# Supplementary Note: Residue Swaps in a Nanobody Facing an EfeO-type Cupredoxin-like Protein

The target is the EfeO-type cupredoxin-like domain-containing protein from Intrasporangium.

Target sequence, numbered from its first residue: MRVNRALPYAIGLLALFGAASCGSPDALSPEAIASAPVASRMEISVSGTTITPPPTQVELGVGQALELTVTVDHDDELHAHGFNGAEADLKAGKPTTVRLVGTESGVFEVETHDPALTILTVAVR

Starting nanobody, also numbered straight along the chain: QVQLVETGGGLVQAGGSLRLSCAASGRSISEKIMAWFRQAPGTEREFVALITWGGRTNYADSVKGRFVISRDNDKNMAYLQMNSLKSEDTAIYYCGALGPVMVDDDGNPPLIIYWGQGTQVTVSS

The predicted pose of the binder on its target:
Amino acid sequence: MRVNRALPYAIGLLALFGAASCGSPDALSPEAIASAPVASRMEISVSGTTITPPPTQVELGVGQALELTVTVDHDDELHAHGFNGAEADLKAGKPTTVRLVGTESGVFEVETHDPALTILTVAVR
Amino acid sequence: QVQLVETGGGLVQAGGSLRLSCAASGRSISEKIMAWFRQAPGTEREFVALITWGGRTNYADSVKGRFVISRDNDKNMAYLQMNSLKSEDTAIYYCGALGPVMVDDDGNPPLIIYWGQGTQVTVSS
Repeated sequence: MRVNRALPYAIGLLALFGAASCGSPDALSPEAIASAPVASRMEISVSGTTITPPPTQVELGVGQALELTVTVDHDDELHAHGFNGAEADLKAGKPTTVRLVGTESGVFEVETHDPALTILTVAVR
Repeated sequence: QVQLVETGGGLVQAGGSLRLSCAASGRSISEKIMAWFRQAPGTEREFVALITWGGRTNYADSVKGRFVISRDNDKNMAYLQMNSLKSEDTAIYYCGALGPVMVDDDGNPPLIIYWGQGTQVTVSS
């Protein structure tokens, strides 16, 4: 059996880790990533190359989630560097919400693809 | 998406060592959190170890100090060095790649884990 069982195991694995306590503070686990609390919410609109609000830097703790809602005026893709390869298709006029969990310290860009625009910078500490 | 193949399992005496390999194809693992899980007969799959794309690691208490997870992004590989093996380490070991944690219009998707087929490790006393 190959990778085609991903969806059922993801749900079951979350349940398995709910009772297990890690003895190490600050250690990330699949459970901690899946249940990371939302520490910040942002809404961003992209019209042509105009980004509203203008791009800024958001602070995020390791083990915390940013909930980001993006609306675009044309079909595009969202790429969130530093967030476990997060990508999302963006459909014109449809708000798309992504949840980005900080897992590594650093400063990372969230960008569209066509054209390539940096819409947000996230500082993970 | 990503396909994972585990190798390196086998029969080993208690106190011995094995090194498991996880070959990824279809996608690069360079931005993914890689993990190992295991499942013994009659039990649920349990977390063993993870390594973030930045090299930060976490281990289950039962293997801490004995197992070492690593990765080689250039070769698209993850590894599990298992030392001081015990009979309770007998299980099928699965390599996993954590998918993006995303919220979309259909609700919050769970943390998605892509799995390989597994490799049997048997520790004889």

Everything said here about binding, structures and outcomes alike, comes from computed predictions and not from measurements.

## CDR1 and the middle of CDR3

Step 1 makes two swaps in the starting nanobody, Lys32Gln in CDR1 and Asp105Arg in CDR3. Lys32 only grazes the target's Asn84, and Asp105 has no steady contact. The pair is predicted to leave the stability of the complex about unchanged, and the start is kept. Gln32 now hydrogen-bonds to the backbone of Asn84, while Arg105 still touches nothing steadily. The binding pose shifts, and Gly99 and Val103 of the binder lose contacts with Asn84 and Arg99, which may offset the new bond.

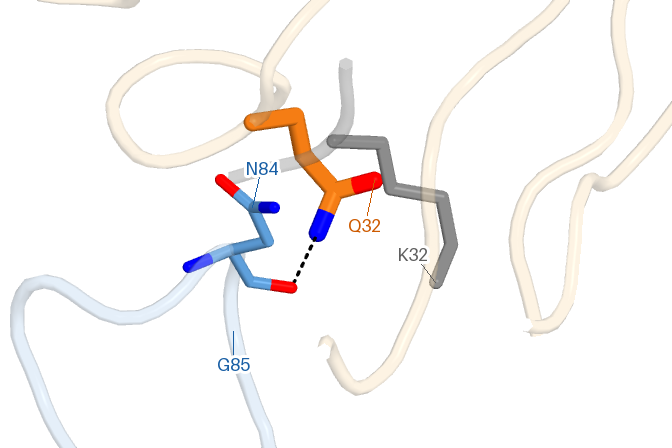
Lys32Gln in close-up, with the old side chain in gray, the new one in orange, and the target's Asn84 and Gly85 in blue. Dashes in these pictures mark polar contacts in a single prediction; the text follows the consensus of the predictions, so the two can differ.

Step 2 combines Lys32Thr with Val103Thr in CDR3. Val103 packs against the target's Thr97 and Arg99. Together the swaps are predicted to destabilize the complex, so neither is carried forward. Thr32 has no steady contact, and Thr103 keeps only Arg99. Elsewhere, Arg27 loses its salt bridge with the target's Glu87. Replacing a greasy valine with a more polar threonine may weaken the packing, but the two swaps cannot be separated.

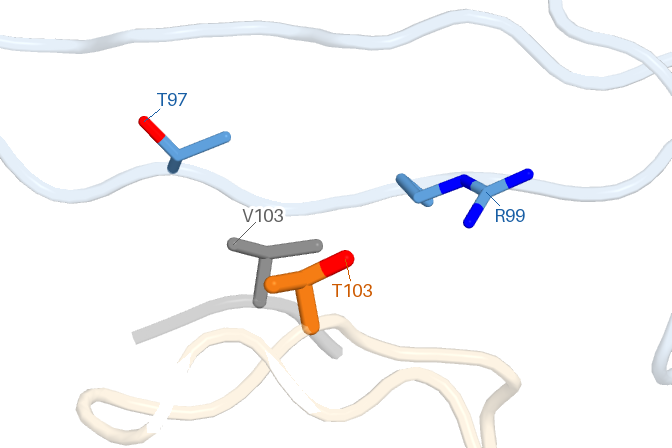
Val103Thr beside the target's Thr97 and Arg99.

Step 3 tests Glu31Arg in CDR1. In the start, the backbone of Glu31 pairs with that of the target's Gly85. The predicted stability of the complex hardly moves, and the start remains the best design so far. Arg31 gives up the pairing and just brushes Asn84. Arg27 again loses its salt bridge with Glu87, while Phe47, Val101 and Met102 gain packing contacts. These gains and losses plausibly balance.

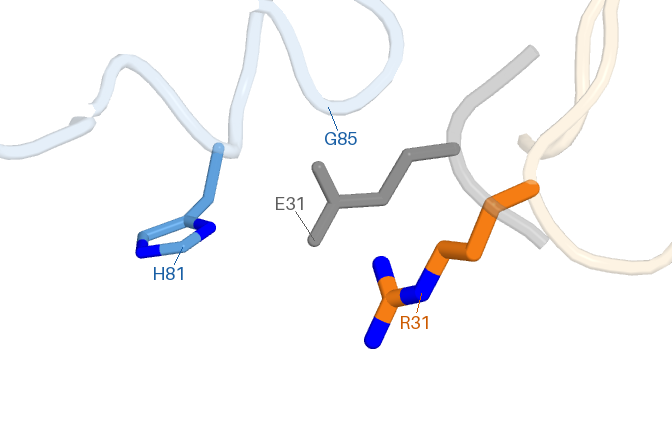
Glu31Arg near the target's His81 and Gly85.

Step 4 tests Pro100Ile in CDR3, where Pro100 packs on the target's Ala86. The swap is predicted to stabilize the complex, and Ile100 is carried forward. It keeps Ala86 and adds Val98, probably because the larger hydrophobic side chain covers more of this greasy patch. The pose shifts too: Arg56 forms a salt bridge with the target's Glu104, and Val103 pairs backbone to backbone with Thr97.

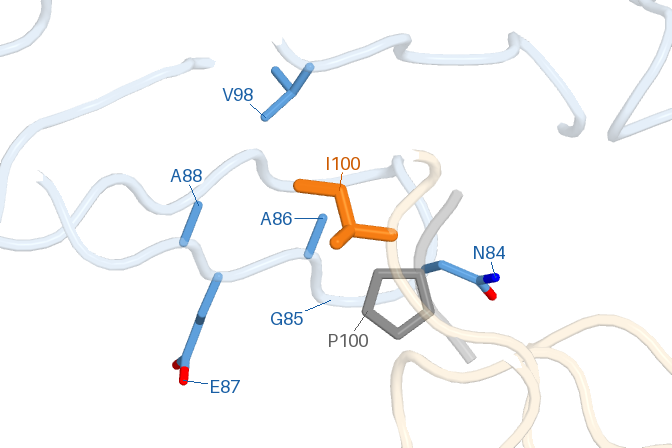
Pro100Ile among the target's Asn84, Gly85, Ala86, Glu87, Ala88 and Val98.

## CDR2, with returns to CDR1

Step 5 places Asn58Lys in CDR2 of the best design so far. The side chain of Asn58 hydrogen-bonds to the backbone of the target's Leu28 and packs against the same residue. The swap is predicted to destabilize the complex strongly, and Asn58 stays. The model no longer settles on a reliable placement, so Lys58 has no contacts worth reading. A longer, charged side chain probably suits this spot beside Leu28 poorly.

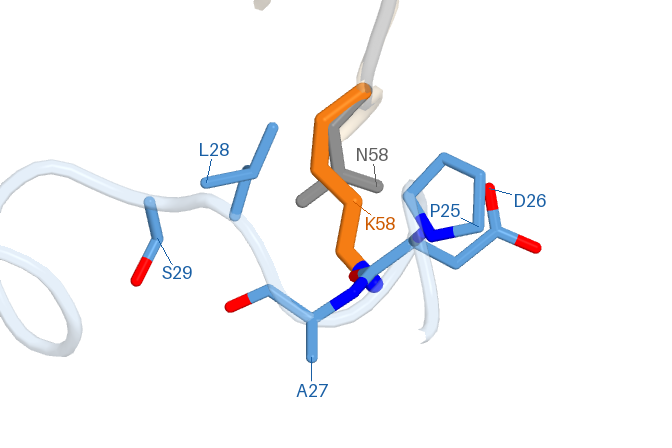
Asn58Lys laid onto the earlier design's pose, with the target's Pro25, Asp26, Ala27, Leu28 and Ser29.

Step 6 tests Arg56Glu, also in CDR2. Arg56 packs on Leu28, hydrogen-bonds to the backbone of Thr103 and forms a salt bridge with Glu104, all on the target. Glu56 is predicted to destabilize the complex by a wide margin, and it is dropped. Its position against the target cannot be trusted. The likely reason is charge: a glutamate here would face Glu104 with the same sign.

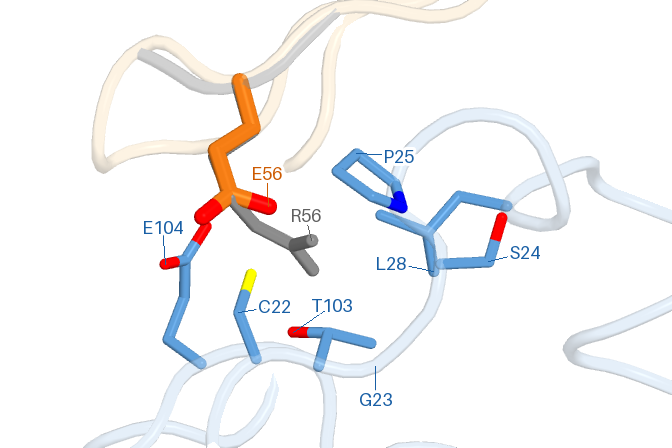
Arg56Glu laid onto the earlier design's pose, near the target's Cys22, Leu28, Thr103 and Glu104.

Step 7 returns to CDR1 with Glu31Gln. Glu31 pairs through its backbone with the target's Gly85 and also packs on it. The swap is predicted to stabilize the complex, and Gln31 joins Ile100 in the best design so far. Gln31 keeps the backbone pairing but not the packing. Leu111 gains contact with the target's Ile33, while Val103 loses Glu67. These small changes do not clearly explain the gain.

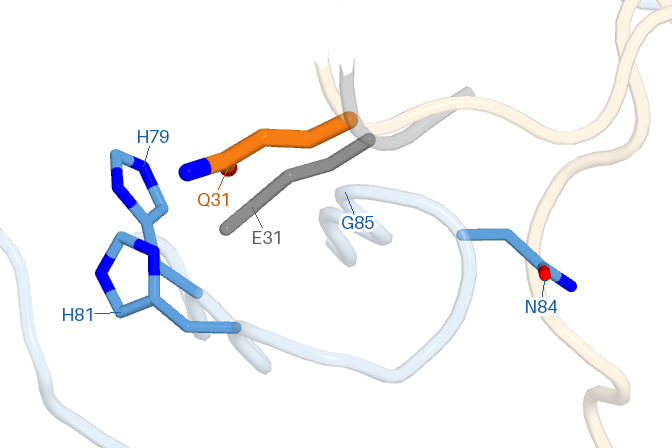
Glu31Gln near the target's His79, His81, Asn84 and Gly85.

Step 8 pairs Trp53Phe in CDR2 with Met102Gln in CDR3. Trp53 packs on the target's Glu104, and Met102 on Ala88. The combination is predicted to destabilize the complex and is not kept. Phe53 packs on Gly82 and Glu104, so aromatic contact survives there, whereas Gln102 makes only light contact with Thr96, Thr97 and Val98. The loss of a hydrophobic side chain at 102 may contribute, but the pair leaves this unproven.

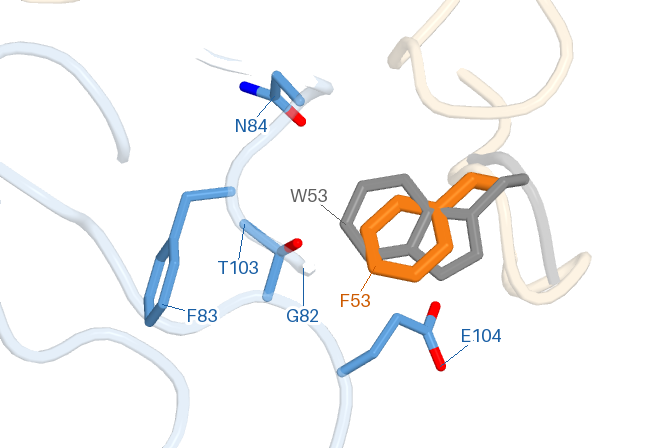
Trp53Phe beside the target's Gly82, Phe83, Asn84, Thr103 and Glu104.

Step 9 tests Gln31Tyr in CDR1, where Gln31 pairs through its backbone with Gly85. Tyr31 is predicted to destabilize the complex severely, so Gln31 stays. The new ring packs on the target's His81 and the backbone pairing persists, yet the pose shifts. Ile100 loses Val98, and Val101 loses its backbone pairing with Arg99. The bulk of the ring may push the binder out of its better placement.

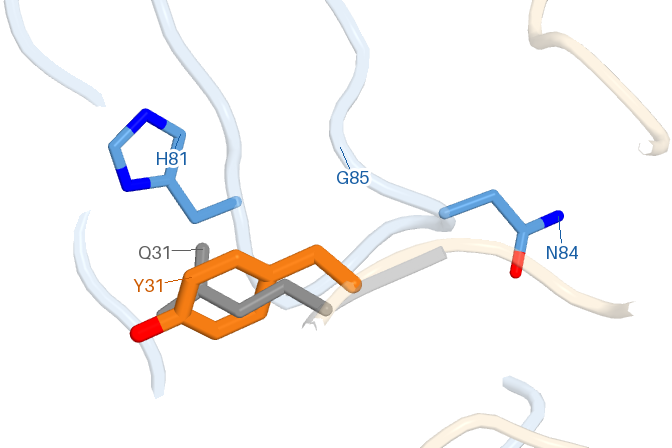
Gln31Tyr near the target's His81, Asn84 and Gly85.

## CDR2 and the far end of CDR3

Step 10 combines Arg56Phe and Thr57Val in CDR2. Arg56 holds the contacts with Leu28, Thr103 and Glu104 described above; Thr57 has no steady contact. The pair is predicted to destabilize the complex strongly, and both swaps are dropped. No dependable placement emerges. Phenylalanine cannot form the salt bridge with Glu104, a likely part of the loss, although Val57 was changed at the same time.

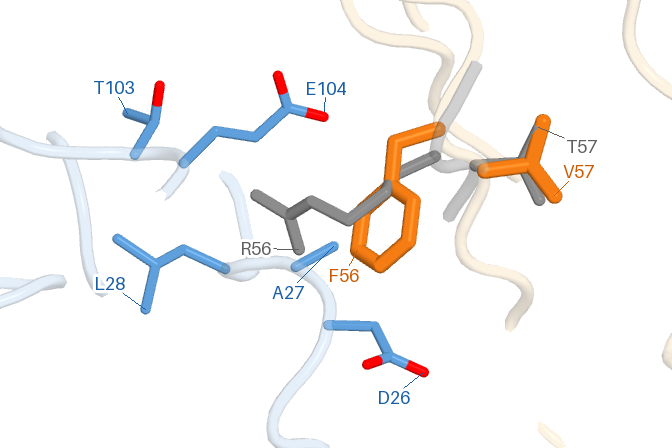
Arg56Phe and Thr57Val near the target's Asp26, Ala27, Leu28, Thr103 and Glu104.

Step 11 tests Leu111Ile near the end of CDR3. Leu111 packs on the target's Pro30, Ile33 and Ala34. The swap is predicted to destabilize the complex greatly, and Leu111 is retained. The modelled binding position becomes unreliable. Isoleucine matches leucine closely in size and greasiness, so the shape of the side chain may be what matters.

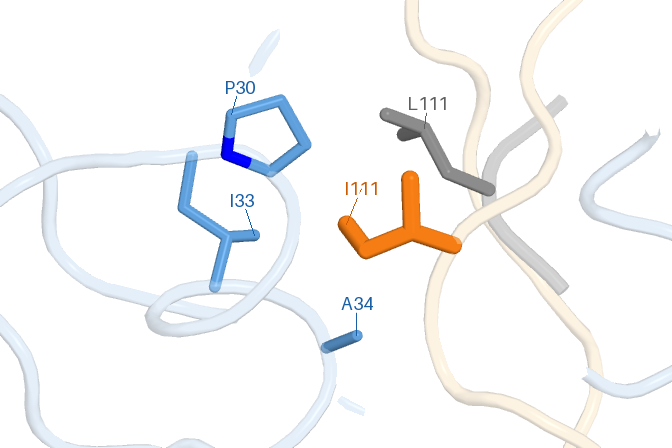
Leu111Ile against the target's Pro30, Ile33 and Ala34.

Step 12 joins Gln31Thr in CDR1 with Ile113Tyr in CDR3. Gln31 has its backbone pairing with Gly85, and Ile113 lightly touches the target's Arg5. The pair is predicted to destabilize the complex by a large amount and goes no further. Thr31 keeps the pairing, and Tyr113 makes slight contact with Pro30. The pose shifts, however, and Leu50, Ile100 and Leu111 lose packing on Leu28, Val98 and Pro30. The larger Tyr113 may disturb this packing, but neither swap can be blamed alone.

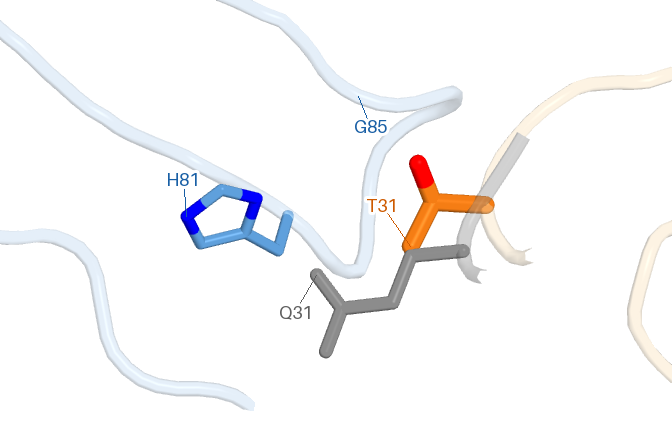
Gln31Thr near the target's His81 and Gly85.

## CDR1 and CDR2 revisited

Step 13 combines two CDR1 swaps, Arg27Asn and Gln31Arg. Arg27 forms a salt bridge with the target's Glu87, and Gln31 pairs with Gly85. The two are predicted to destabilize the complex, and neither is adopted. Asn27 has no steady contact; Arg31 packs on His81 but loses the backbone pairing. Removing the positive charge opposite Glu87 may contribute, though the separate effects remain unknown.

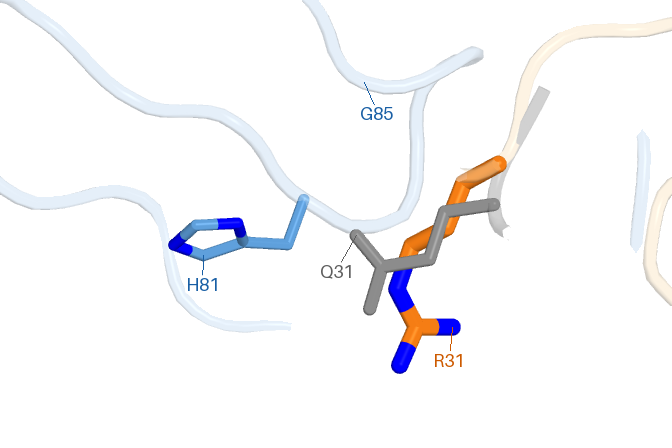
Gln31Arg near the target's His81 and Gly85.

Step 14 repeats Asn58Lys, now in a background that includes Gln31. Asn58 still packs on Leu28 and hydrogen-bonds to its backbone. Again the swap is predicted to destabilize the complex strongly, and Asn58 is kept. As before, no trustworthy placement results, which fits the idea that a long, charged side chain is unsuitable here.

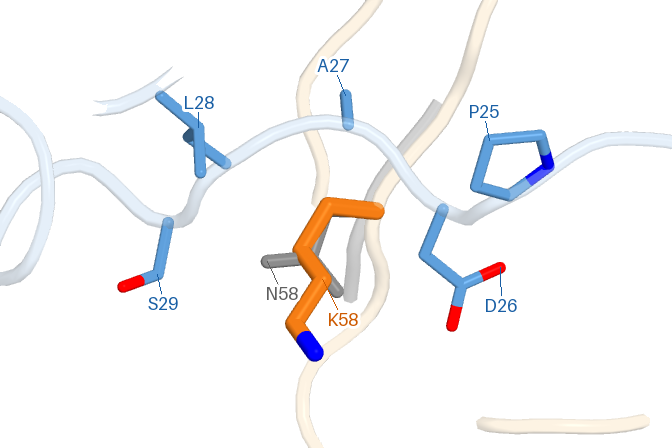
Asn58Lys near the target's Pro25, Asp26, Ala27, Leu28 and Ser29.

## CDR1 and the whole of CDR3

Step 15 combines Gln31Glu, which restores the starting residue, with Pro110Val in CDR3. Gln31 pairs with Gly85, and Pro110 has no steady contact. Together they are predicted to stabilize the complex strongly, and both are carried forward. Glu31 keeps the pairing and adds a hydrogen bond to His81, while Val110 packs on the target's Leu13. Relative to the design kept at step 4, only Val110 is new, so this hydrophobic contact is a likely source of the gain.

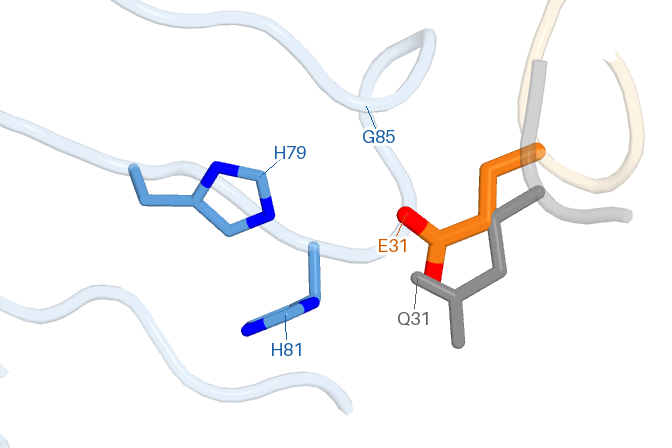
Gln31Glu near the target's His79, His81 and Gly85.

Step 16 pairs Val101Met with Leu111Tyr, both in CDR3. Val101 packs on Arg99 and pairs with its backbone; Leu111 packs on Pro30. The swaps are predicted to destabilize the complex severely, and both are rejected. Yet Met101 keeps its contacts and adds Ala34, while Tyr111 packs on Pro30 and Ile33 and pairs with the backbone of Tyr9. The listed contacts do not explain the loss.

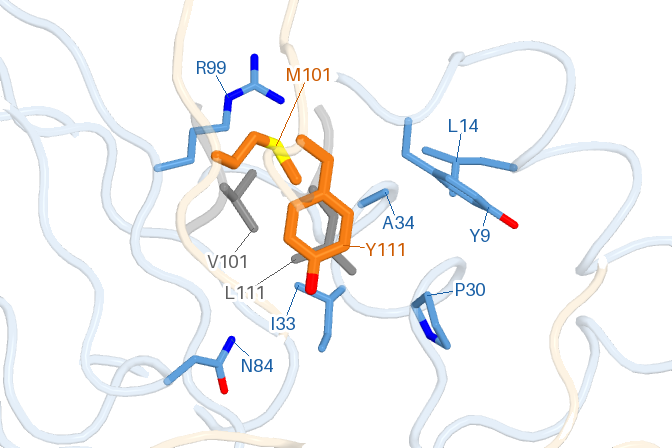
Leu111Tyr and Val101Met near the target's Tyr9, Leu14, Pro30, Ile33, Ala34, Asn84 and Arg99.

Step 17 tests Leu98Asn in CDR3. Leu98 lightly touches the target's Pro30, Ile33 and Asn84. The swap is predicted to destabilize the complex strongly, and Leu98 remains. Asn98 brushes the same three residues, but Phe37 and Phe47 lose their packing on Pro30, and Ile33 of the binder loses Thr103. Putting a polar side chain in a largely hydrophobic setting is a plausible cause.

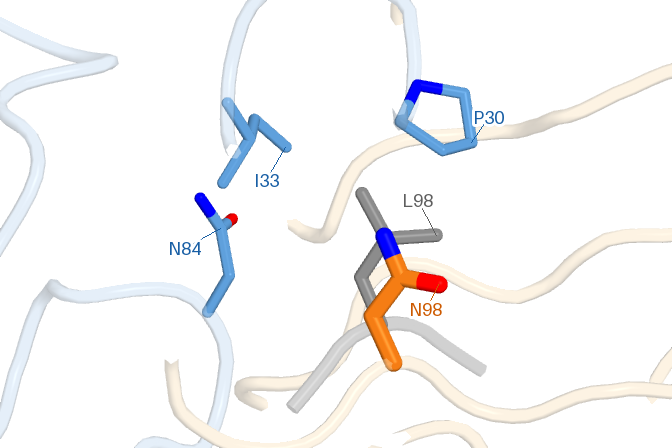
Leu98Asn near the target's Pro30, Ile33 and Asn84.

## The final complex

The best design overall is the one from step 15. It differs from the start by Pro100Ile and Pro110Val, and it is predicted to stabilize the complex strongly relative to that start.

Final nanobody: QVQLVETGGGLVQAGGSLRLSCAASGRSISEKIMAWFRQAPGTEREFVALITWGGRTNYADSVKGRFVISRDNDKNMAYLQMNSLKSEDTAIYYCGALGIVMVDDDGNPVLIIYWGQGTQVTVSS

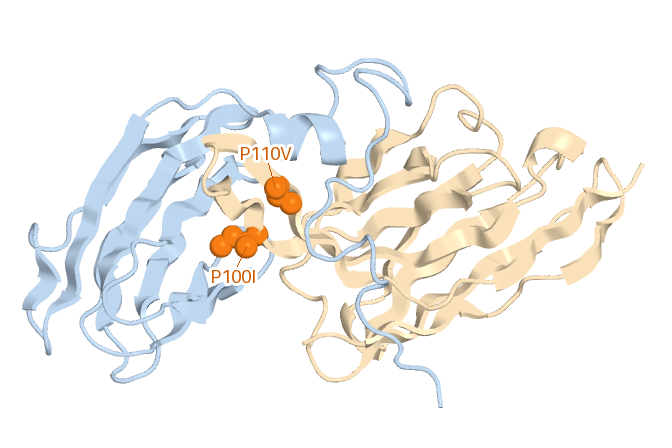
The whole final complex, with the target in pale blue, the binder in pale orange, and the side chains that differ from the start as orange spheres.

## What this target wants from a binder

The predictions favor hydrophobic side chains along CDR3. Isoleucine at 100 suits Ala86 and Val98, and valine at 110 probably helps by reaching Leu13. Leucine at 111 looks demanding: isoleucine alone is strongly unfavorable, and tyrosine fares badly too, though alongside Met101. Leucine at 98 is also worth keeping, since asparagine is costly despite similar direct contacts. Hydrophobic residues at 102 and 103 seem sensible, but their polar replacements were tested only in pairs.

In CDR2, the predictions favor a positive charge at 56, facing Glu104, and the compact, polar asparagine at 58, beside Leu28. Glutamate at 56 and lysine at 58 are the clearest swaps to avoid. Phenylalanine at 56 also looks poor, though it was tested with Val57.

Position 31 in CDR1 accepts glutamate or glutamine. Glutamine does better in the one direct comparison, but the final design carries glutamate. Arginine alone changes little in the start, while tyrosine is strongly disfavored. Arginine at 27 can bridge to Glu87, but its importance is unsettled: step 3 loses that bridge at little predicted cost. Positions 32 and 105 appear more tolerant, at least for Gln32 and Arg105 together, and offer less obvious leverage.